# Reading a minibinder interface on a DUF695 domain

The surface this binder covered on its target, a DUF695 domain-containing protein, was a stretch of β-strands and neighbouring loops, with exposed aromatic rings among acidic side chains. The 64-residue minibinder met it with its first helix, the following loop and its third helix, plus a touch from the second.

Target sequence: MTYHIKIKRIPYEEPYHLELHWDISNNIQSLKFELYHNSNDLLTIASGLENFPRHSNDLFLYEIGSEKKEDNFAYYFLLRAFLTSPFGQSAIHIKFCNNLLSPHTSNSEFYIHTLPSDINRLGNLFRKLSELKDSYLIWNDKEDYIGEEYEYKWYDIK

Starting binder: SLEEKYKKFRDYPDQANEEMLEEMLEELKEELEKVGDEDSEEAIELKRFIKRVIRVIERNERQR

A model of the two together, with the target as the first chain:
């Protein structure tokens, strides 16, 4: 069973902002979306993940937007890393809501079950991406990739 | 307030829903008209933010 997080970085108002194209799957559910981020968010994510868990109660939480109607956000995105056992088991919680009404509603929520060492690999990739030189990040249960060019791996047949 | 709306969505205008984007756009245009001197720093900043809001609205329309 193969899970992945794939990101394409598109420059947007450099060096302060950027556009990221996300492709996330736990091999049962898949989610694709595009968001504008503060470029410093890459450093925040890297710092939270690259040495996760920094202690036995560690939690990394990254949120954009809100599901509350009164908050006027167009969407909600959640990326949360946490331990699922006292030792050696972890998960990445993914949620995305487009905050639209029926029949345009699109809500996705799932977990990637992985190891803390795999979460550390993802953090290292975000650290490298934060240099704003590479365009493609691929993380899965077997390999890492980060680079300026990536034509064929981004569109691999599953 | 406009200042609160402006700060909340300044760096992430794609986070605002359609109703908020339209309200912000109208209020920013009214504020720009009040400045008077279109070469002032205030006018330049308002024009830049207006362009960002319009770009988000246009992107959202293309993604439908």
């Amino acid at each position: 069973m193969t899970y992945h997080i794939k990101i394409k970085r598109i420059p947007y108002e450099e060096p302060y902002h950027l556009e990221l194209h996300w492709d996330i799957s736990n091999n049962i559910q898949s989610l694709k979306f595009e968001l504008y981020h503060n470029s410093n968010d890459l450093l925040t994510i890297a710092s939270g993940l690259e040495n996760f868990p920094r202690h036995s109660n560690d939690l990394f939480l990254y949120e954009i937007g809100s599901e509350k109607k009164e908050d006027n956000f167009a969407y909600y995105f959640l990326l949360r890393a946490f331990l699922t056992s006292p030792f050696g088991q972890s998960a990445i919680h993914i949620k995305f809501c487009n905050n639209l009404l029926s029949p345009h509603t699109s809500n996705s929520e799932f977990y990637i079950h992985t190891l803390p060492s795999d979460i550390n690999r993802l953090g290292n990739l975000f650290r490298k991406l934060s240099e704003l030189k590479d365009s493609y990040l691929i993380w899965n249960d077997k390999e890492d990739y980060i680079g300026e060019e990536y034509e064929y791996k981004w569109y691999d047949i599953k | 307030s406009l200042e609160e709306k402006y700060k909340k969505f300044r760096d992430y205008p794609d986070q605002a829903n359609e109703e908020m984007l339209e309200e912000m756009l109208e209020e920013l245009k009214e504020e720009l008209e009040k400045v008077g001197d279109e070469d002032s720093e205030e006018a330049i900043e308002l024009k830049r933010f207006i362009k960002r809001v319009i770009r988000v609205i246009e992107r959202n329309e293309r993604q439908r």

Every structure and outcome here came from computational prediction, with no assay behind it. Each design was compared with the baseline, meaning the best design up to that point. Substitutions always refer to the binder.

## Design 1: D14→M

The change was D14→M, and the predicted hold on the target was neither tighter nor looser. In the binder's loop, D14 had hydrogen-bonded to target Y75 and the backbone of target Y36. Methionine gave up those bonds but lay against target H17 and Y36, while binder R59 gained a salt bridge to target E19. The gains may have offset the losses. The baseline stayed.

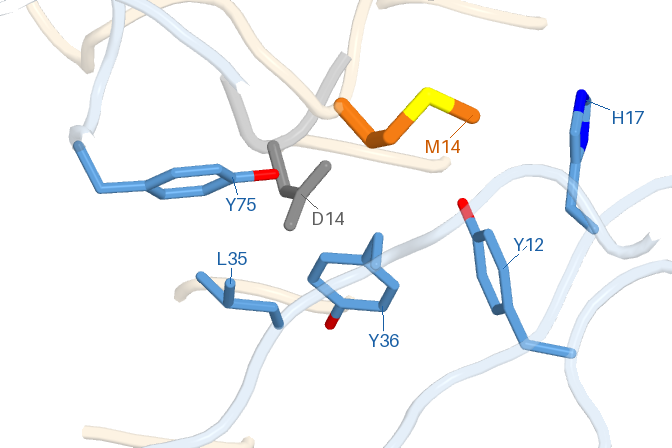
D14→M near target H17, Y36 and Y75, with the old side chain in gray, the new one in orange and target residues in blue. Throughout, dashed lines are the polar contacts of just the one model drawn; the text goes by what most predictions agree on, which may be fewer bonds.

## Design 2: Y12→K and N17→T

With Y12→K and N17→T in place, the binder was predicted to underperform the baseline. In the loop, Y12 had rested against target H37 and N38 and hydrogen-bonded to D41, while N17 had made a backbone hydrogen bond with target N72. The variant could not be placed reliably, so its contacts were unknown. The pair was dropped.

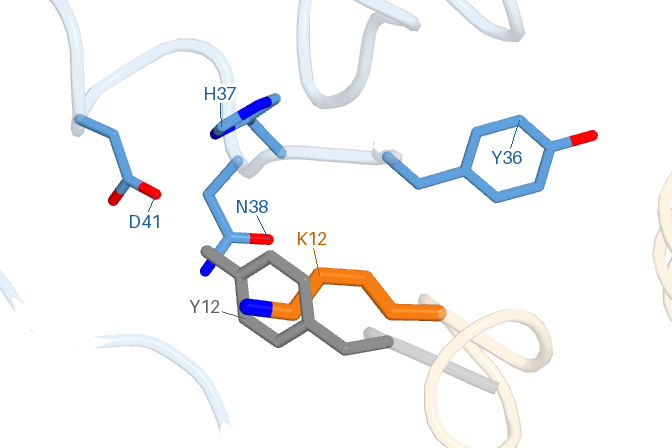
Y12→K near target Y36, H37, N38 and D41.

## Design 3: Y12→H and N17→T

For the variant with Y12→H and N17→T, predicted binding improved. H12 traded tyrosine's contacts for a hydrogen bond to the target Y36 backbone and contact with target I64. T17 only grazed target N72 and A74, but binder D11 gained hydrogen bonds to target H17 and N38.

Since design 2 also carried T17, histidine evidently suited position 12 better than lysine, perhaps because its compact ring could both nestle in and hydrogen-bond. Neither substitution was tested alone, so the gain belonged to the pair. Both entered the baseline.

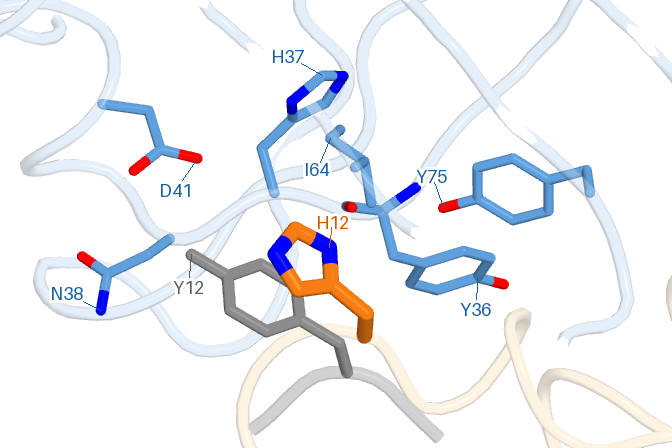
Y12→H near target Y36, H37, N38, D41 and I64.

## Design 4: Q15→A

Q15→A gave a binder predicted to bind more tightly. Alanine kept this loop position's contact with target F73 and Y75 and its backbone hydrogen bond with A74, losing glutamine's extra bonds to the target backbone. Binder F9 regained contact with target F73, and Q63 again hydrogen-bonded to target E34. A small side chain may have let the loop settle more easily against the rings. A15 was carried forward.

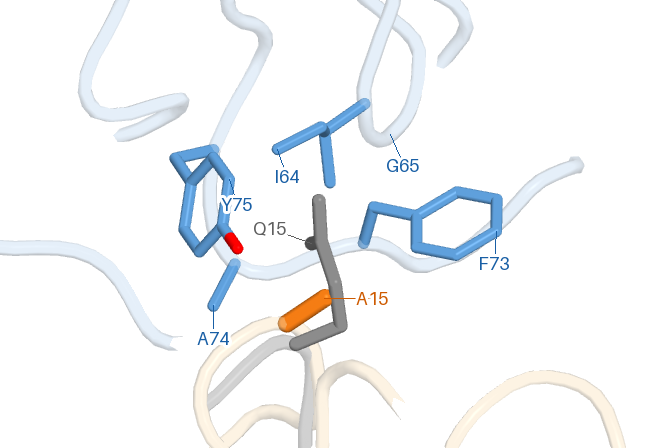
Q15→A near target I64, F73, A74 and Y75.

## Design 5: R59→E

Once R59→E was introduced, the design became a much weaker binder in the prediction. From helix 3, arginine had lain against target Y36 and hydrogen-bonded to the backbone of target E34. No trustworthy complex emerged with glutamate, which cannot donate that bond and would probably be repelled by target E19 and E34. R59 stayed.

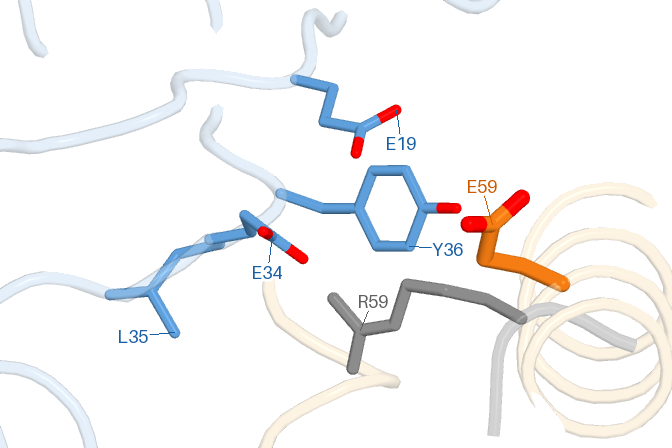
R59→E near target E19, E34, L35 and Y36.

## Design 6: Q63→N

Changing Q63→N left the computed hold on the target about the same. Glutamine, at the end of helix 3, had hydrogen-bonded to target E34, which the shorter asparagine scarcely reached. That bond therefore seemed to contribute little. The baseline kept Q63.

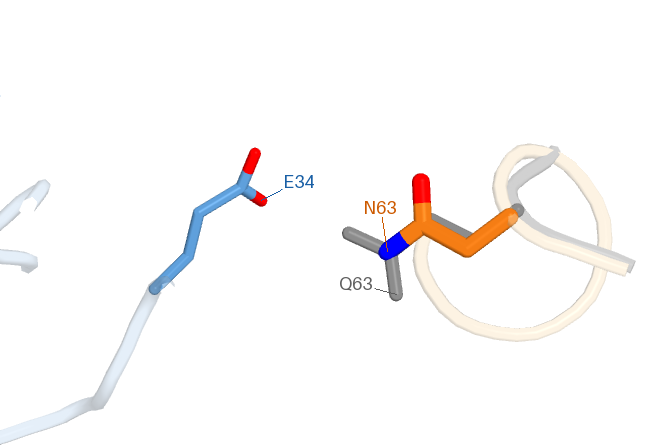
Q63→N beside target E34.

## Design 7: D14→N

With D14→N, the binder was predicted to fall far short of the baseline, and its position on the target was uncertain. Aspartate had touched target Y36 and Y75, hydrogen-bonding to the former's backbone and to the latter. Asparagine is similar in size but neutral, with a donor group replacing an acceptor oxygen. Given methionine's tolerance in design 1, the loop may have come to depend on the carboxylate only after its other substitutions. D14 stayed.

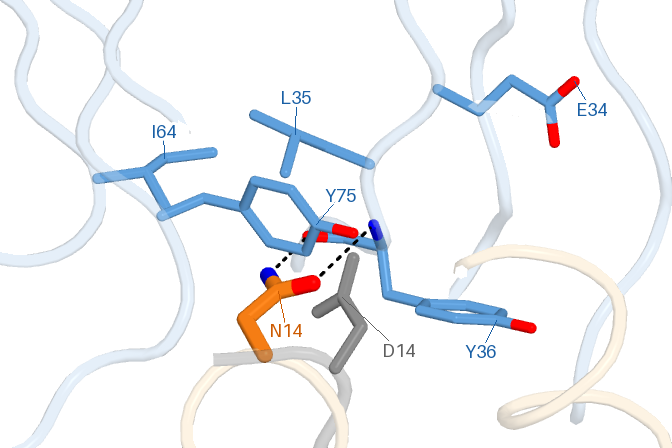
D14→N near target L35, Y36, I64 and Y75.

## Design 8: K8→R

For the K8→R variant, predicted binding persisted essentially unchanged. Both long, positive side chains reached from helix 1 to target F73. Arginine added a hydrogen bond to the target D71 backbone, with no evident benefit, so lysine was retained.

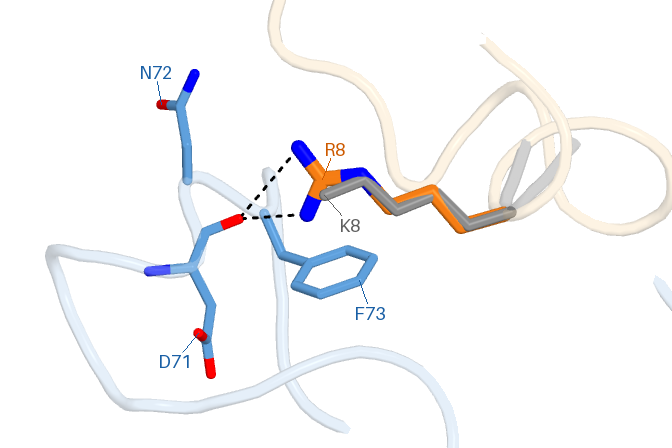
K8→R near target D71, N72 and F73.

## Design 9: R55→Y

The R55→Y binder was expected to bind more loosely. Tyrosine preserved this helix 3 position's contact with target Y12 and Y36, but lost arginine's salt bridge to E19 and hydrogen bond to Y36. Binder R59 also lost its bond to the target E34 backbone. Ring contact alone apparently could not replace the polar interactions, and R55 stayed.

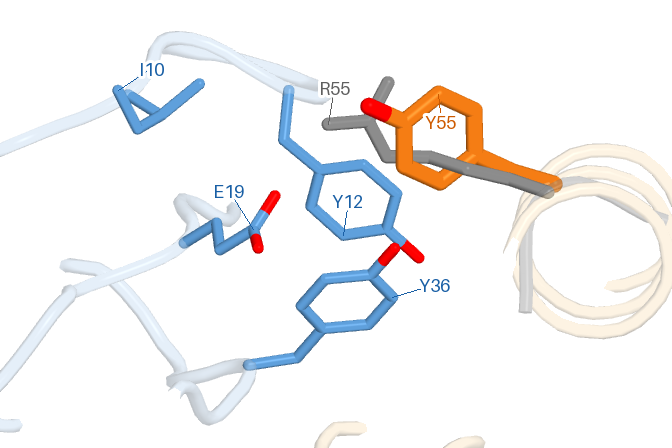
R55→Y near target I10, Y12, E19 and Y36.

## Design 10: A16→M

Once A16→M was introduced, the modelled binder became far weaker. Either side chain only brushed the target around A74, so direct contacts did not explain the drop. Elsewhere, despite some new contacts, binder K8 and F9 left target F73 and binder D11 lost its close fit against target H17. The extra bulk may have shifted the loop. Alanine stayed.

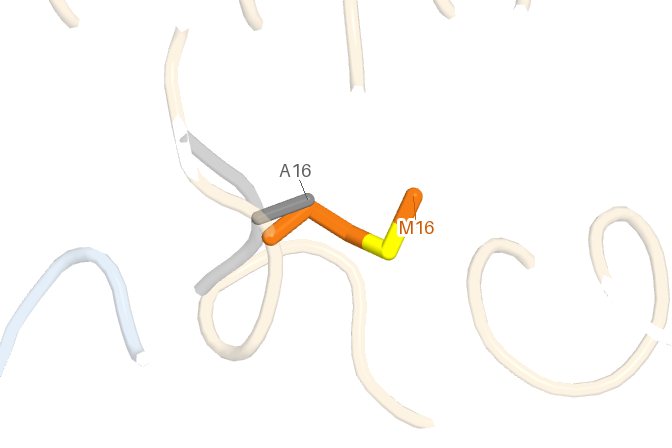
A16→M, with no target residue close enough to be drawn.

## Design 11: R52→T

With the change R52→T, the predicted hold on the target was tighter. Arginine had reached from helix 3 to target H17 and formed a salt bridge with E13. Threonine instead sat against target Y12 and Y36, while binder R10 took over both the E13 salt bridge and the H17 contact. The short, branched side chain plausibly fitted the rings while making room for R10. T52 joined the baseline.

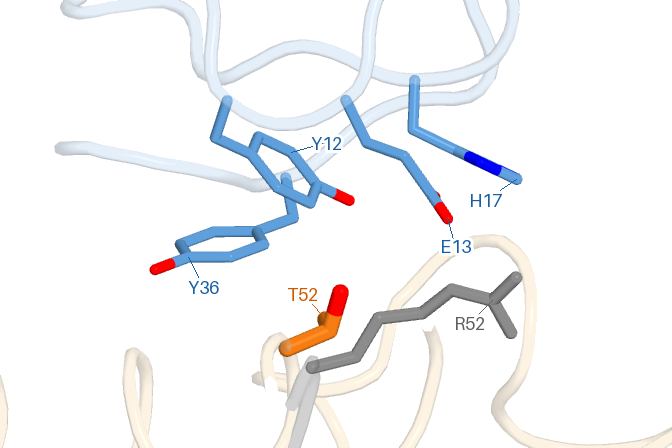
R52→T near target Y12, E13, H17 and Y36.

## Design 12: D14→L

With D14→L in place, the binder was predicted to do far worse than the baseline. Leucine touched target H17 and Y36 but lost aspartate's contact with L35 and its hydrogen bonds to Y75 and the Y36 backbone. Binder H12 gained a bond to target D41, but R10 lost target E13 and H17, and D11 lost its bond to H17. The disturbance seemed to spread along the loop, and leucine was rejected.

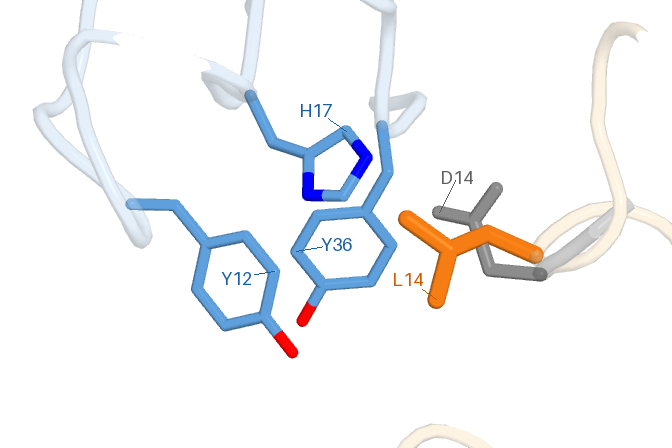
D14→L near target Y12, H17 and Y36, with the old binder laid onto the new pose.

## Design 13: R55→E

For the R55→E variant, predicted binding deteriorated sharply, and no dependable placement was found. Arginine had touched target Y12, hydrogen-bonded to Y36 and paired with E19. Glutamate would face that acid with a like charge, which may explain why it cost more than neutral tyrosine had earlier. R55 stayed.

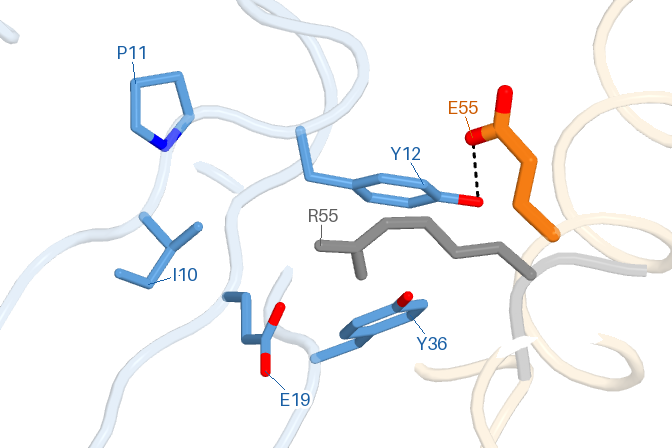
R55→E near target Y12, E19 and Y36.

## Design 14: A15→E and R48→E

Together, A15→E and R48→E were predicted to bind far more loosely, leaving the binding geometry unresolved. A15 had fitted against target F73 and Y75, and R48, on helix 3, had touched target E13. A carboxylate could be unwelcome beside either the rings or the acid, but the effects could not be separated. Neither was kept.

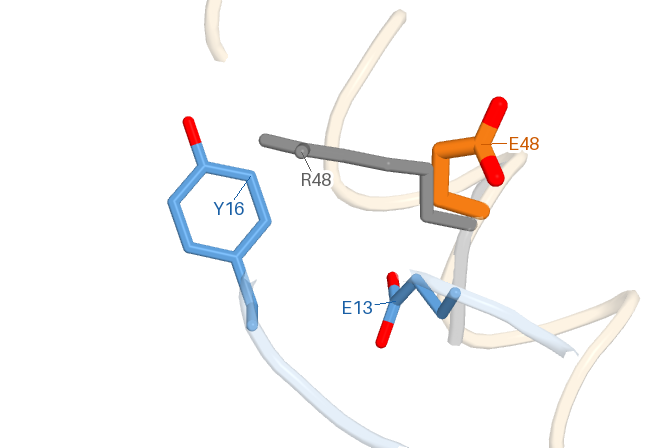
R48→E near target E13 and Y16, with the variant laid onto the earlier design's pose.

## Design 15: D11→A

Once D11→A was introduced, the design became a far weaker predicted binder. This loop aspartate had both touched and hydrogen-bonded to target H17 and N38. The new complex was too uncertain to read, but a methyl group cannot make those bonds, so an anchor was probably lost. D11 stayed.

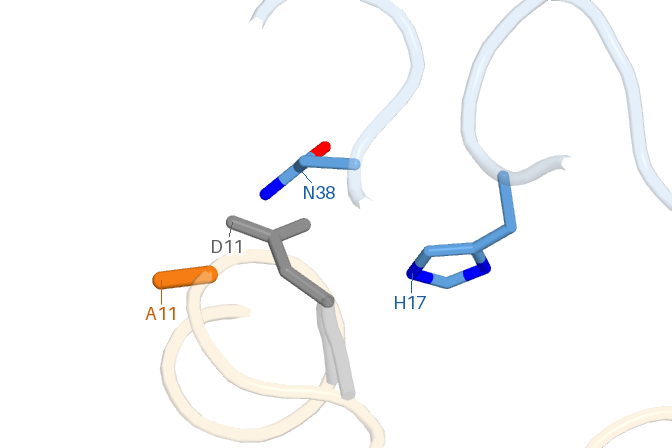
D11→A near target H17 and N38.

## Design 16: Q63→F

The change was Q63→F, and the computed hold became much looser. Phenylalanine lost the hydrogen bond to target E34 and found no consistent contact of its own. Asparagine had lost that bond harmlessly, so the contacts did not explain this result. A large hydrophobic ring may simply have been ill suited to this polar edge. Q63 stayed.

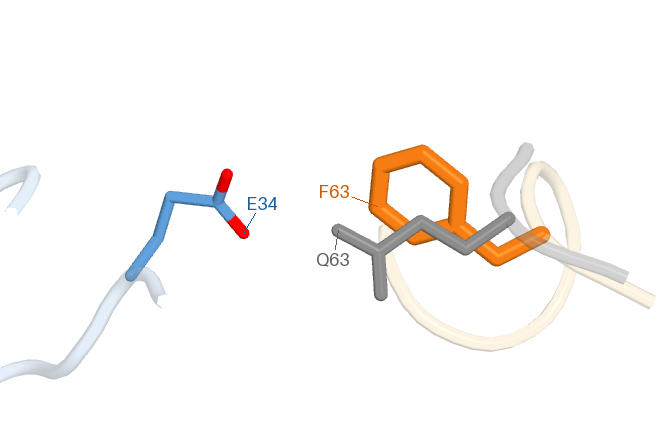
Q63→F beside target E34.

## Design 17: K8→E and A15→Q

With K8→E and A15→Q, the binder was expected to trail the baseline by a wide margin. K8 had touched target F73 and hydrogen-bonded to the D71 backbone, whereas E8 made no lasting contact. Q15 kept alanine's contacts and restored its bonds to the target A74 and Y75 backbone. Design 4 suggested that glutamine carried a cost, and an acid near target D71 may have added to it, though their shares were unknown. Both were dropped.

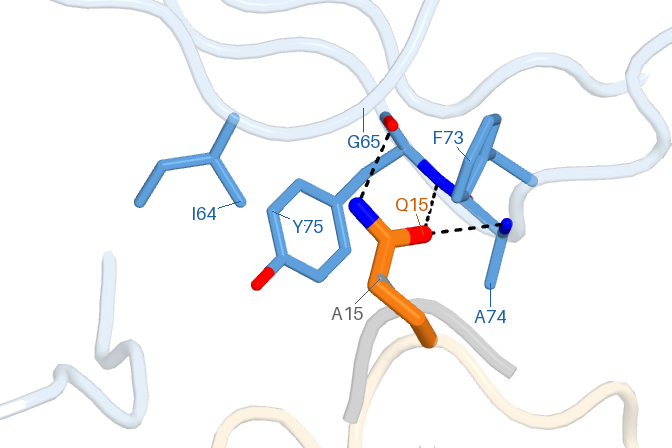
A15→Q near target I64, F73, A74 and Y75.

## Design 18: D14→M

For D14→M on this baseline, predicted binding deteriorated greatly, with no reliable pose. Methionine could not supply aspartate's hydrogen bonds to target Y75 and the Y36 backbone. The same substitution had been neutral in design 1, so its cost depended on the surrounding sequence, perhaps because the remodelled loop relied more on those bonds. D14 stayed.

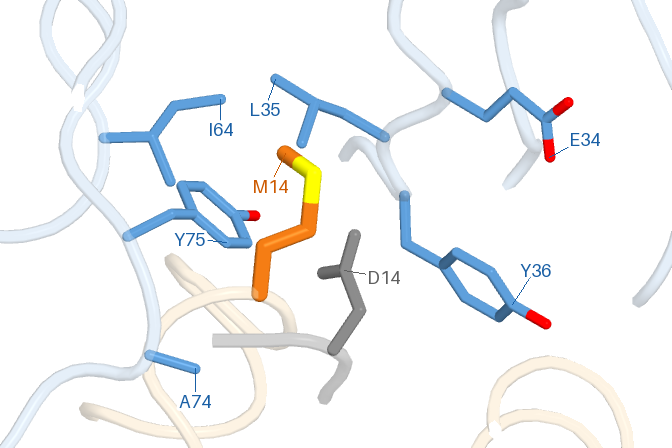
D14→M near target L35, Y36 and Y75, with the variant laid onto the earlier design's pose.

## The best design and what the predictions favor

Design 11 was the best overall, carrying Y12→H, Q15→A, N17→T and R52→T. It was predicted to bind far better than the starting binder, with a confidently modelled interface.

Final binder: SLEEKYKKFRDHPDAATEEMLEEMLEELKEELEKVGDEDSEEAIELKRFIKTVIRVIERNERQR

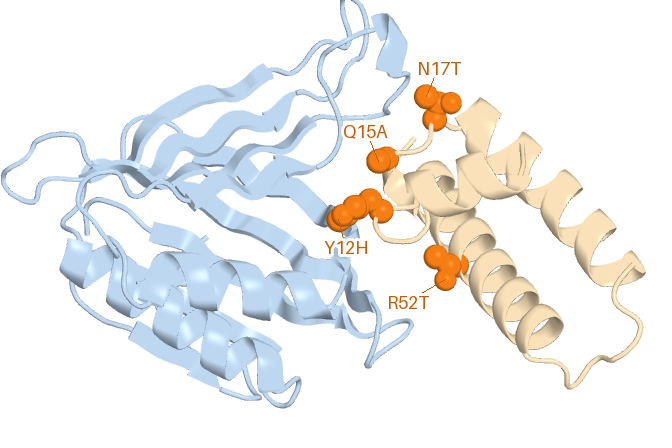
The final complex, with the target in pale blue, the binder in pale orange and side chains that differ from the start as orange spheres.

In the binder's loop, the predictions favored precise hydrogen bonding: D11 to target H17 and N38, H12 to the target Y36 backbone, and D14 to that backbone and Y75. They also favored small residues, with alanine at 15, against target F73 and Y75, and at 16.

On helix 3, they favored a short threonine at 52, against target Y12 and Y36, with binder R10 pairing with target E13. Arginine was preferred at 55, for target E19 and Y36, and at 59, for Y36 and the E34 backbone. At the edges, position 8 accepted lysine or arginine, and position 63 glutamine or asparagine.

The predictions argued against glutamate at 55 or 59, tyrosine at 55, lysine at 12, methionine at 16, phenylalanine at 63, and replacing D11 or D14 in the remodelled loop. Glutamates at 8, 15 and 48 were also suspect, although each was tested only alongside another substitution.